Researcher: The target is the bacterial large ribosomal subunit protein uL22: MLSVARARFLRITPRKLRVVADLVRGRTVAQAIVILDHTPKHGSAVLKKILKSAQTSAQIKDPAAKPEELRIATLTVDGGPVLKRWMPRAHGRATPIIKRTAHAVVELEKESAPEPKARIAK

The starting design is an antibody Fv: VH: QVQLVQSGSELKKPGASVKVSCKASGYTISKHLMNWVRQAPGQGLEWMGWIYASDSVLTYAQGFTGRFVFSLDTSVSTAYLQISSLKAEDTAVYYCARLTLKIDGGLLFDFYSDVWGQGTTVTVSS VL: DIQMTQSPSTLSASVGDRVTITCRASQSISSSLAWYQQKPGKAPKLLIYKASTLQSGVPSRFSGSGSGTEFTLTISSLQPDDFATYYCQQSYDFPFTFGQGTKLEIK

Modelled complex:
Amino acid sequence: MLSVARARFLRITPRKLRVVADLVRGRTVAQAIVILDHTPKHGSAVLKKILKSAQTSAQIKDPAAKPEELRIATLTVDGGPVLKRWMPRAHGRATPIIKRTAHAVVELEKESAPEPKARIAK
Amino acid sequence: QVQLVQSGSELKKPGASVKVSCKASGYTISKHLMNWVRQAPGQGLEWMGWIYASDSVLTYAQGFTGRFVFSLDTSVSTAYLQISSLKAEDTAVYYCARLTLKIDGGLLFDFYSDVWGQGTTVTVSS
Amino acid sequence: DIQMTQSPSTLSASVGDRVTITCRASQSISSSLAWYQQKPGKAPKLLIYKASTLQSGVPSRFSGSGSGTEFTLTISSLQPDDFATYYCQQSYDFPFTFGQGTKLEIK
């Protein structure tokens, strides 16, 4: 494991974030960025920021690390606390507002260099 | 009328460099991927890698991680392949192709090359 | 790397024949497979993506099937214009490898 990025209290439901996480789990950061940029869902921008944070952390440890050399080894999405708010209304009543949150953990590994071998069946 | 037009054929000596251009028209090059494919004489197709303008991400296939450099100039809608320290084995036709991503509603995604340049023949001989 | 193996390497057939070309992956690629046609001296042309989806403008005599590790390209009634080399390509994981090609020769 080269780097970890944790994001907590994300303003998105865990279910919505998991849909996007499933598209990129096990991919390289390079692949994941392309996939997320072409996925028109709220969680795509959220997850891309978390991946970029993990990439930056990996580059601190290995300044030559490139997105295509970094694989998403772990991507977990958990439920966070429910945020409860009250919206004041007329006649002394209040309406509860319930906001679900999510937590995400991204772990990156440097991909092993493949052995150089001739590609005979091109 | 999406179109990719590549630069003309090149005749080079070993040790020289070449820069193949691939000009895109009819779409926004920065919103799509571009990949490069090599075909040696009488041989099949070989995927060299891709470049994507957003966040300057790219990937080279193994075997292309040294002397081969992809670049992109979005201001002139042109992708480039530069090959340094040319060898006789680099003799081939080099294609650029727009790589399109489709994602189904599930976990499936698919990349495919829907638009191809006409190819650039690079010949390396003494 | 995911190896893509096509069979046969060369196929001879007559106009009107039904021909089938097979592409096998060394591991499951789900349905992430495309088929290309290449005529001599020309760039490849996309025929089918996502294993079975026909590209716009491609004649309906072309069809694709399969998932996982085994895929087929079928031409239901061979035409003289179909003389070409055919390549499969997986896009499941890097590098996006091609099969070695199948040359279709018309008798």

Where do they meet?

Modeller: Every structure and verdict on binding here comes from computation, not experiment. H: and L: mark the antibody's heavy and light chains, each numbered sequentially; unprefixed residues are the target's.

The site centres on a helix bearing Ala30, Gln31, Ile33, Val34, Ile35, Asp37 and His38. All three heavy-chain binding loops, or CDRs, meet at Val34, while CDR-L3 reaches Gln31 and the loop residue Arg27. Lys48, Lys52 and Glu68 place charges nearby.

Researcher: What happens with H:Trp50 to Leu and H:Asp55 to Leu, both in CDR-H2?

Modeller: The pair ranks lower, so the starting design stays. H:Trp50 rests against Gln31 and Val34. H:Asp55 touches Ile33 and forms salt bridges with Lys48 and Lys52, though it lies near the like-charged Asp37. Leucines offer neither a broad ring nor a charge, but the variant has no reliable pose to show which loss matters.

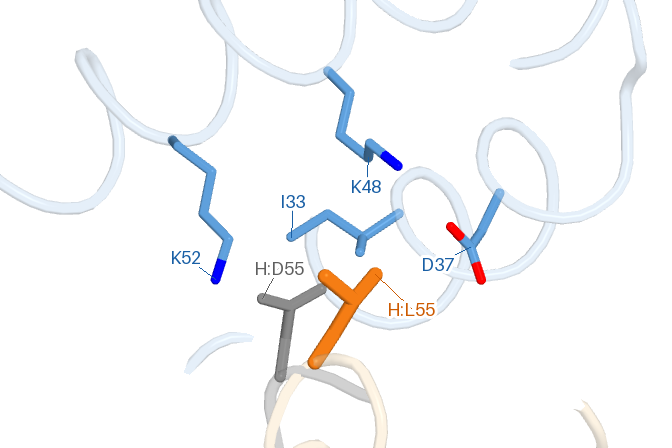
H:Asp55 to Leu beside Ile33, Asp37, Lys48 and Lys52, with the old side chain gray, the new one orange and target residues blue. Each close-up shows one of several predicted models, with close polar atoms joined by dashes; some don't hold up in repeat predictions, and the text doesn't count them.

Researcher: And H:Phe109 to Leu, in CDR-H3?

Modeller: This is a better predicted binder and becomes the current lead. Phenylalanine touches Arg27 and Ile35; leucine keeps only Ile35. Elsewhere, H:Thr59 loses Glu68, H:Leu107 loses Asp22 and H:Phe111 loses Val34. A smaller aliphatic side chain may fit Ile35 more comfortably, but the contacts alone don't explain the gain.

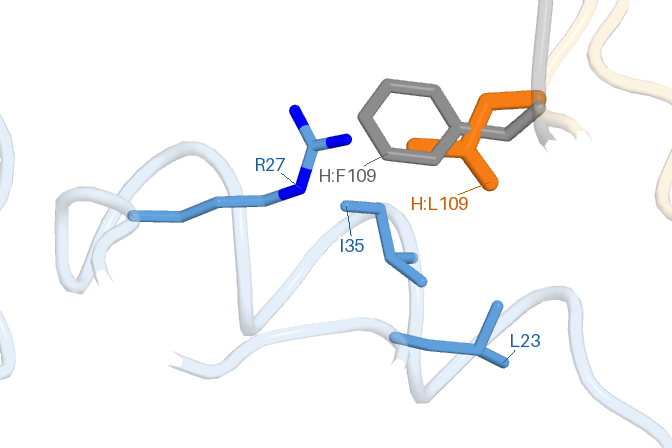
H:Phe109 to Leu, with Leu23, Arg27 and Ile35.

Researcher: What about H:Ser54 to Arg in CDR-H2 with H:Ile103 to Leu in CDR-H3?

Modeller: That design is expected to be a weaker binder and is dropped. In the current lead, H:Ser54 hydrogen-bonds to Asp37 and H:Ile103 lies against Leu23 and Thr39. Arginine's bulk or leucine's different branching could disturb that fit, though the variant's placement is too uncertain to tell.

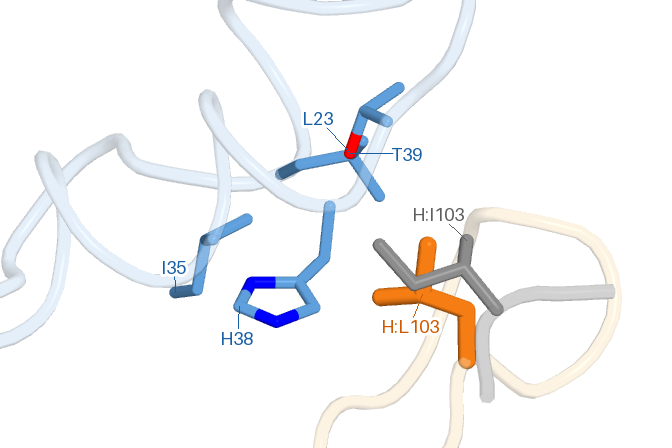
H:Ile103 to Leu among Leu23, Ile35, His38 and Thr39.

Researcher: How do H:Tyr52 to Phe and H:Leu58 to Pro fare in CDR-H2?

Modeller: They rank far lower, and neither is kept. H:Tyr52 covers Val34, Asp37 and His38 and hydrogen-bonds to Asp37, while H:Leu58 grazes Glu68. Phenylalanine lacks the hydroxyl, and proline constrains the backbone. Either could be responsible, and no dependable pose emerges.

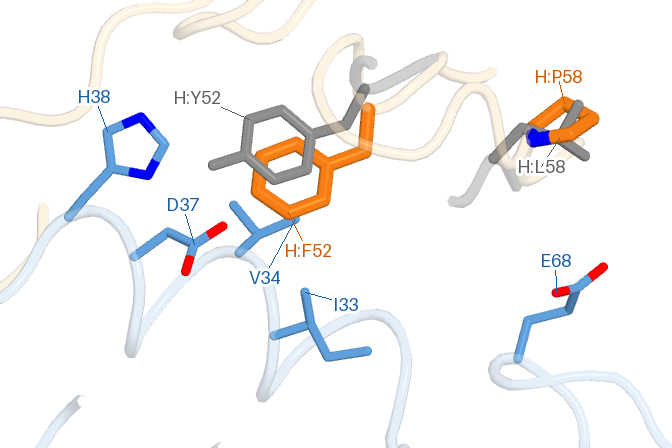
H:Tyr52 to Phe and H:Leu58 to Pro, overlaid on the earlier pose near Val34, Asp37, His38 and Glu68.

Researcher: What does H:Ser54 to Lys do alone?

Modeller: The ranking is about the same, so the current lead stands. The hydrogen bond to Asp37 gives way to packing and a salt bridge with it. However, the new charge sits near the positive Lys48, and H:Ile103 loses Leu23, so gains and costs may cancel.

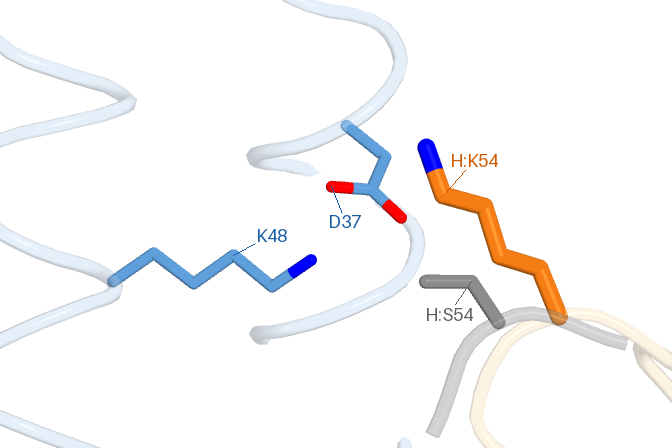
H:Ser54 to Lys, with Asp37 and Lys48.

Researcher: And H:Leu107 to Gly, in CDR-H3?

Modeller: It ranks roughly level and isn't adopted at this step. Leucine leans on Leu23, which glycine hardly reaches. The pose shifts, and H:Ile103 also leaves Leu23, suggesting that contact there contributes little.

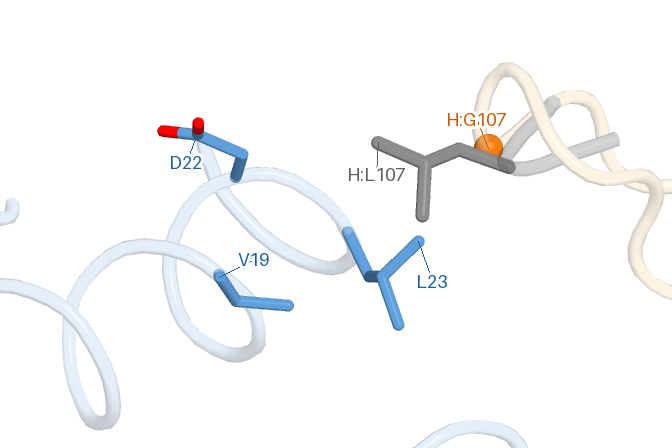
H:Leu107 to Gly near Val19, Asp22 and Leu23.

Researcher: What comes of H:Ser56 to Gly in CDR-H2 with H:Thr100 to Ile in CDR-H3?

Modeller: The result is expected to be a stronger binder, and both mutations enter the current lead. Neither position steadily touches the target, before or after. Yet H:Val57 gains Pro67 and H:Leu58 settles against Glu68, while H:Ile103 loses Leu23. An indirect effect on loop shape is plausible, but neither mutation can be credited alone.

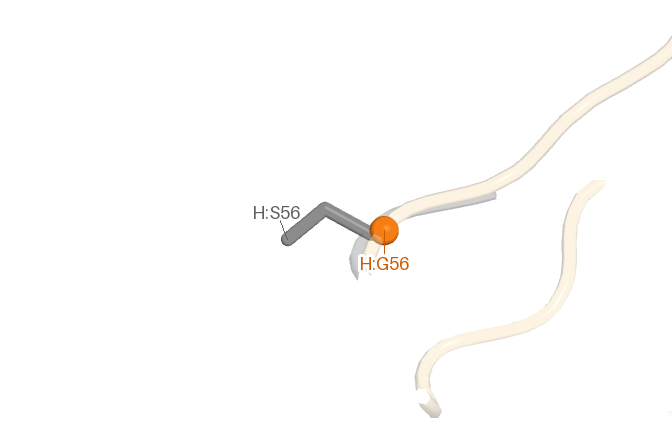
H:Ser56 to Gly, with no target residue close enough to draw.

Researcher: How about H:Thr59 to Val, in CDR-H2?

Modeller: It makes a poorer predicted binder, so threonine stays. Threonine only brushes Ala30 and Gln31; valine, similarly sized but nonpolar, contacts Glu68. H:Lys31 gains a backbone hydrogen bond to His38, but H:Val57 loses Pro67 and H:Leu58 loses Glu68. Those losses may outweigh the gains.

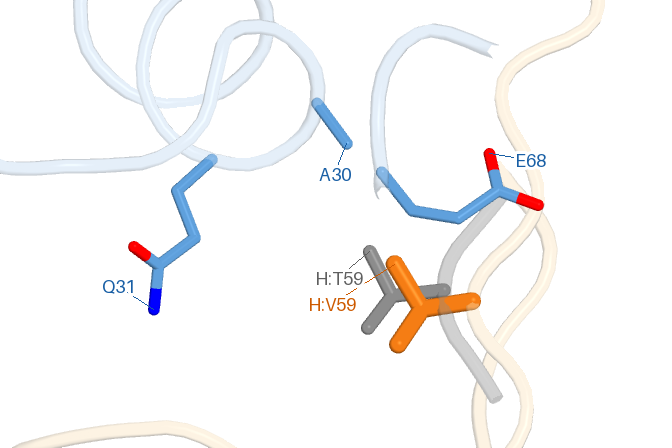
H:Thr59 to Val, with Ala30, Gln31 and Glu68.

Researcher: What if H:Leu107 to Gly comes with L:Phe94 to Tyr, in CDR-L3?

Modeller: Together they rank higher and become the current lead. H:107 skims Leu23 either way, both rings at L:94 lie against Gln31, and H:Ile103 loses Thr39, so the contacts offer no clear explanation. Glycine's earlier neutrality points toward tyrosine, whose hydroxyl may suit the polar surroundings, but that step used a different lead.

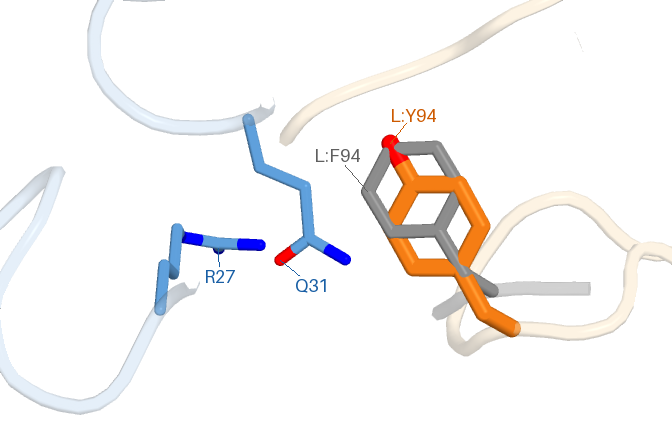
L:Phe94 to Tyr beside Arg27 and Gln31.

Researcher: And H:Tyr52 to Gln with H:Leu58 to Pro?

Modeller: This is a much poorer predicted binder and is discarded. The tyrosine now spans Ile33, Val34, Asp37 and His38, still hydrogen-bonding to Asp37, and the leucine meets Glu68. The variant cannot be placed reliably. Glutamine can hydrogen-bond but lacks the ring's flat surface. Still, both tyrosine replacements come with proline, which could account for both results.

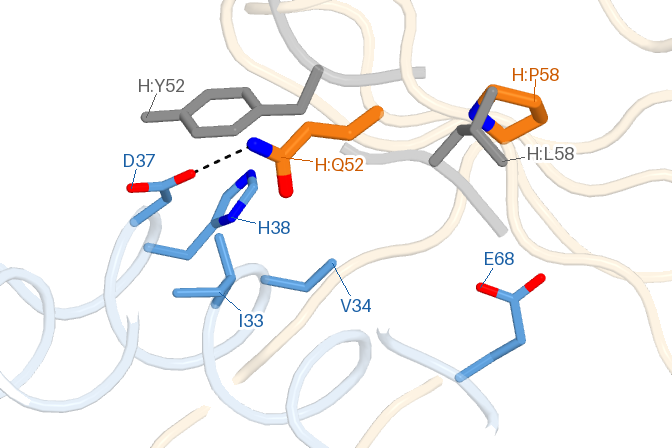
H:Tyr52 to Gln and H:Leu58 to Pro, with Ile33, Val34, Asp37, His38 and Glu68.

Researcher: What about H:Ser54 to Lys with H:Asp55 to Ser?

Modeller: A stronger binder is expected, and the current lead takes both. H:Ser54 by now scarcely reaches Asp37, whereas lysine forms a salt bridge with it, although near Lys48. Serine at H:55 gives up the bridges to Lys48 and Lys52 and most contact with Ile33, but removes a negative charge beside Asp37. Since lysine alone was neutral earlier, the benefit may depend on removing that repulsion; serine is never tested alone.

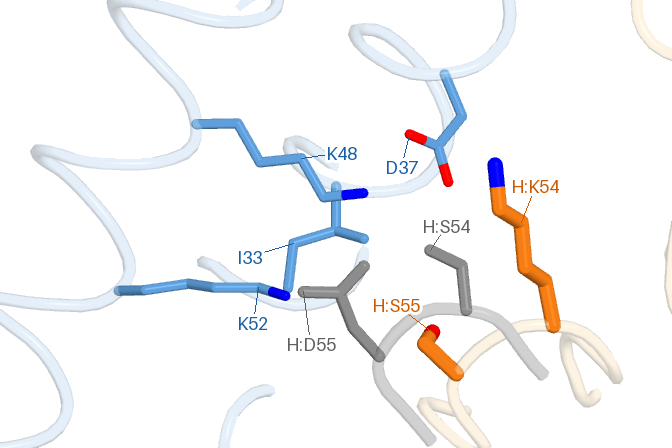
H:Ser54 to Lys and H:Asp55 to Ser near Ile33, Asp37, Lys48 and Lys52.

Researcher: How does H:Leu58 to Asn fare?

Modeller: It ranks far lower, so leucine remains. Leucine sits against Glu68, while asparagine only grazes it and Ala30. H:Trp50 gains Ala30 and H:Lys54 adds packing against Asp37, but H:Ile103 loses Ile35. A nonpolar side chain may fit the carbon stretch of Glu68 better, or help hold the loop in shape.

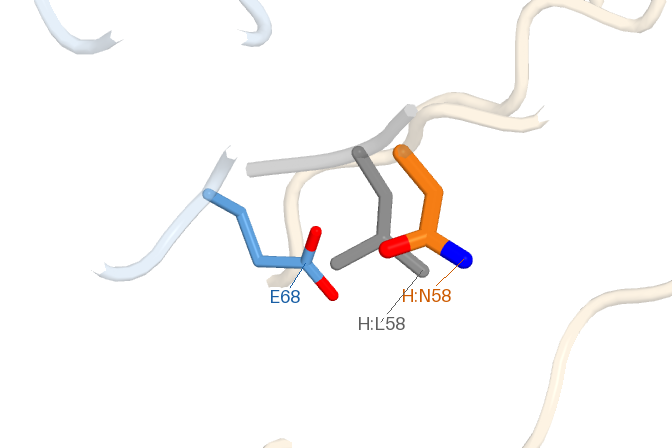
H:Leu58 to Asn beside Glu68.

Researcher: What follows from H:Leu33 to Trp, in CDR-H1, with H:Trp50 to Leu?

Modeller: That design is expected to be a far weaker binder and is set aside. Both original residues touch Val34, and H:Trp50 also meets Gln31. Swapping the large and small side chains yields no trustworthy pose, suggesting that where the bulk sits matters.

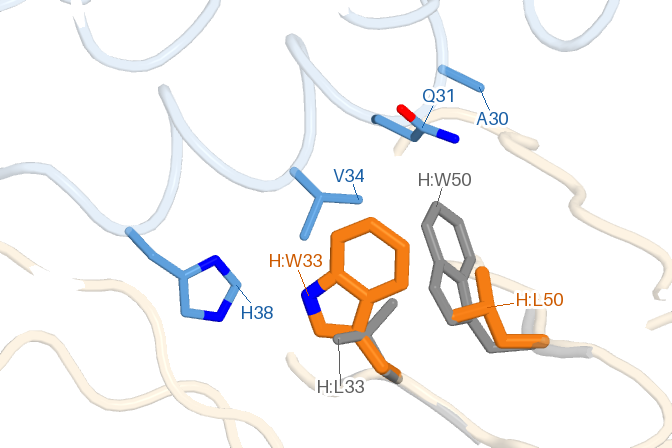
H:Leu33 to Trp and H:Trp50 to Leu, overlaid on the earlier pose with Ala30, Gln31, Val34 and His38.

Researcher: And H:Leu33 to Lys with H:Leu58 to Phe?

Modeller: The pair ranks much lower, leaving the current lead unchanged. The leucines contact Val34 and Glu68 respectively, and the variant's pose is unresolved. Lysine may bury a charge against Val34, or phenylalanine may crowd its surroundings; this step cannot separate them.

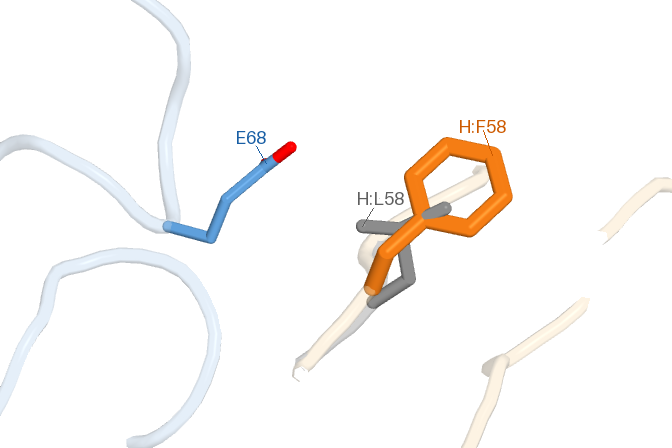
H:Leu58 to Phe, overlaid on the earlier pose beside Glu68.

Researcher: Which design is best overall?

Modeller: It carries H:Ser54 to Lys, H:Asp55 to Ser, H:Ser56 to Gly, H:Thr100 to Ile, H:Leu107 to Gly, H:Phe109 to Leu and L:Phe94 to Tyr. It is a far better predicted binder than the start, with a confidently modelled interface: VH: QVQLVQSGSELKKPGASVKVSCKASGYTISKHLMNWVRQAPGQGLEWMGWIYAKSGVLTYAQGFTGRFVFSLDTSVSTAYLQISSLKAEDTAVYYCARLILKIDGGGLLDFYSDVWGQGTTVTVSS VL: DIQMTQSPSTLSASVGDRVTITCRASQSISSSLAWYQQKPGKAPKLLIYKASTLQSGVPSRFSGSGSGTEFTLTISSLQPDDFATYYCQQSYDYPFTFGQGTKLEIK

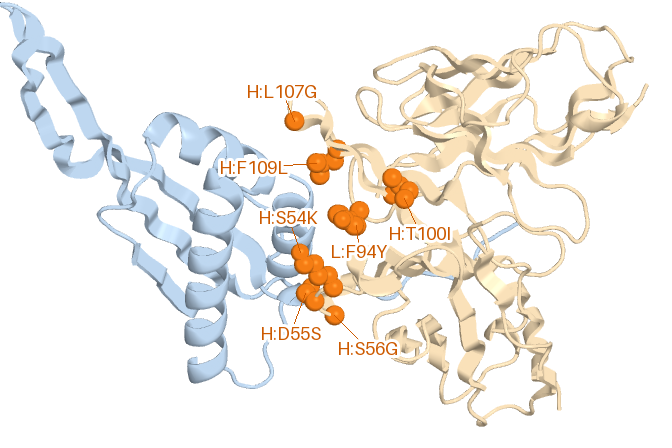
The final complex, with the target pale blue, the binder pale orange and side chains that differ from the start as orange spheres.

Researcher: What does this target want from a binder?

Modeller: The predictions favor nonpolar and aromatic cover for the helix. H:Leu33, H:Trp50, H:Tyr52 and H:Leu101 surround Val34, the aliphatic H:Ile103 and H:Leu109 meet Ile35, and the rings of H:Trp50 and L:Tyr94 lie against Gln31. Near Asp37, they favor a hydrogen-bonding ring at H:52, and lysine at H:54 paired with a small neutral residue at H:55. Toward Pro67 and Glu68, they favor nonpolar H:Val57 and H:Leu58, followed by threonine.

They disfavor asparagine at H:58 and valine at H:59. On the evidence of paired mutations only, they also caution against shrinking H:Trp50, placing bulk or charge at H:33, and replacing H:Tyr52 while putting proline at H:58.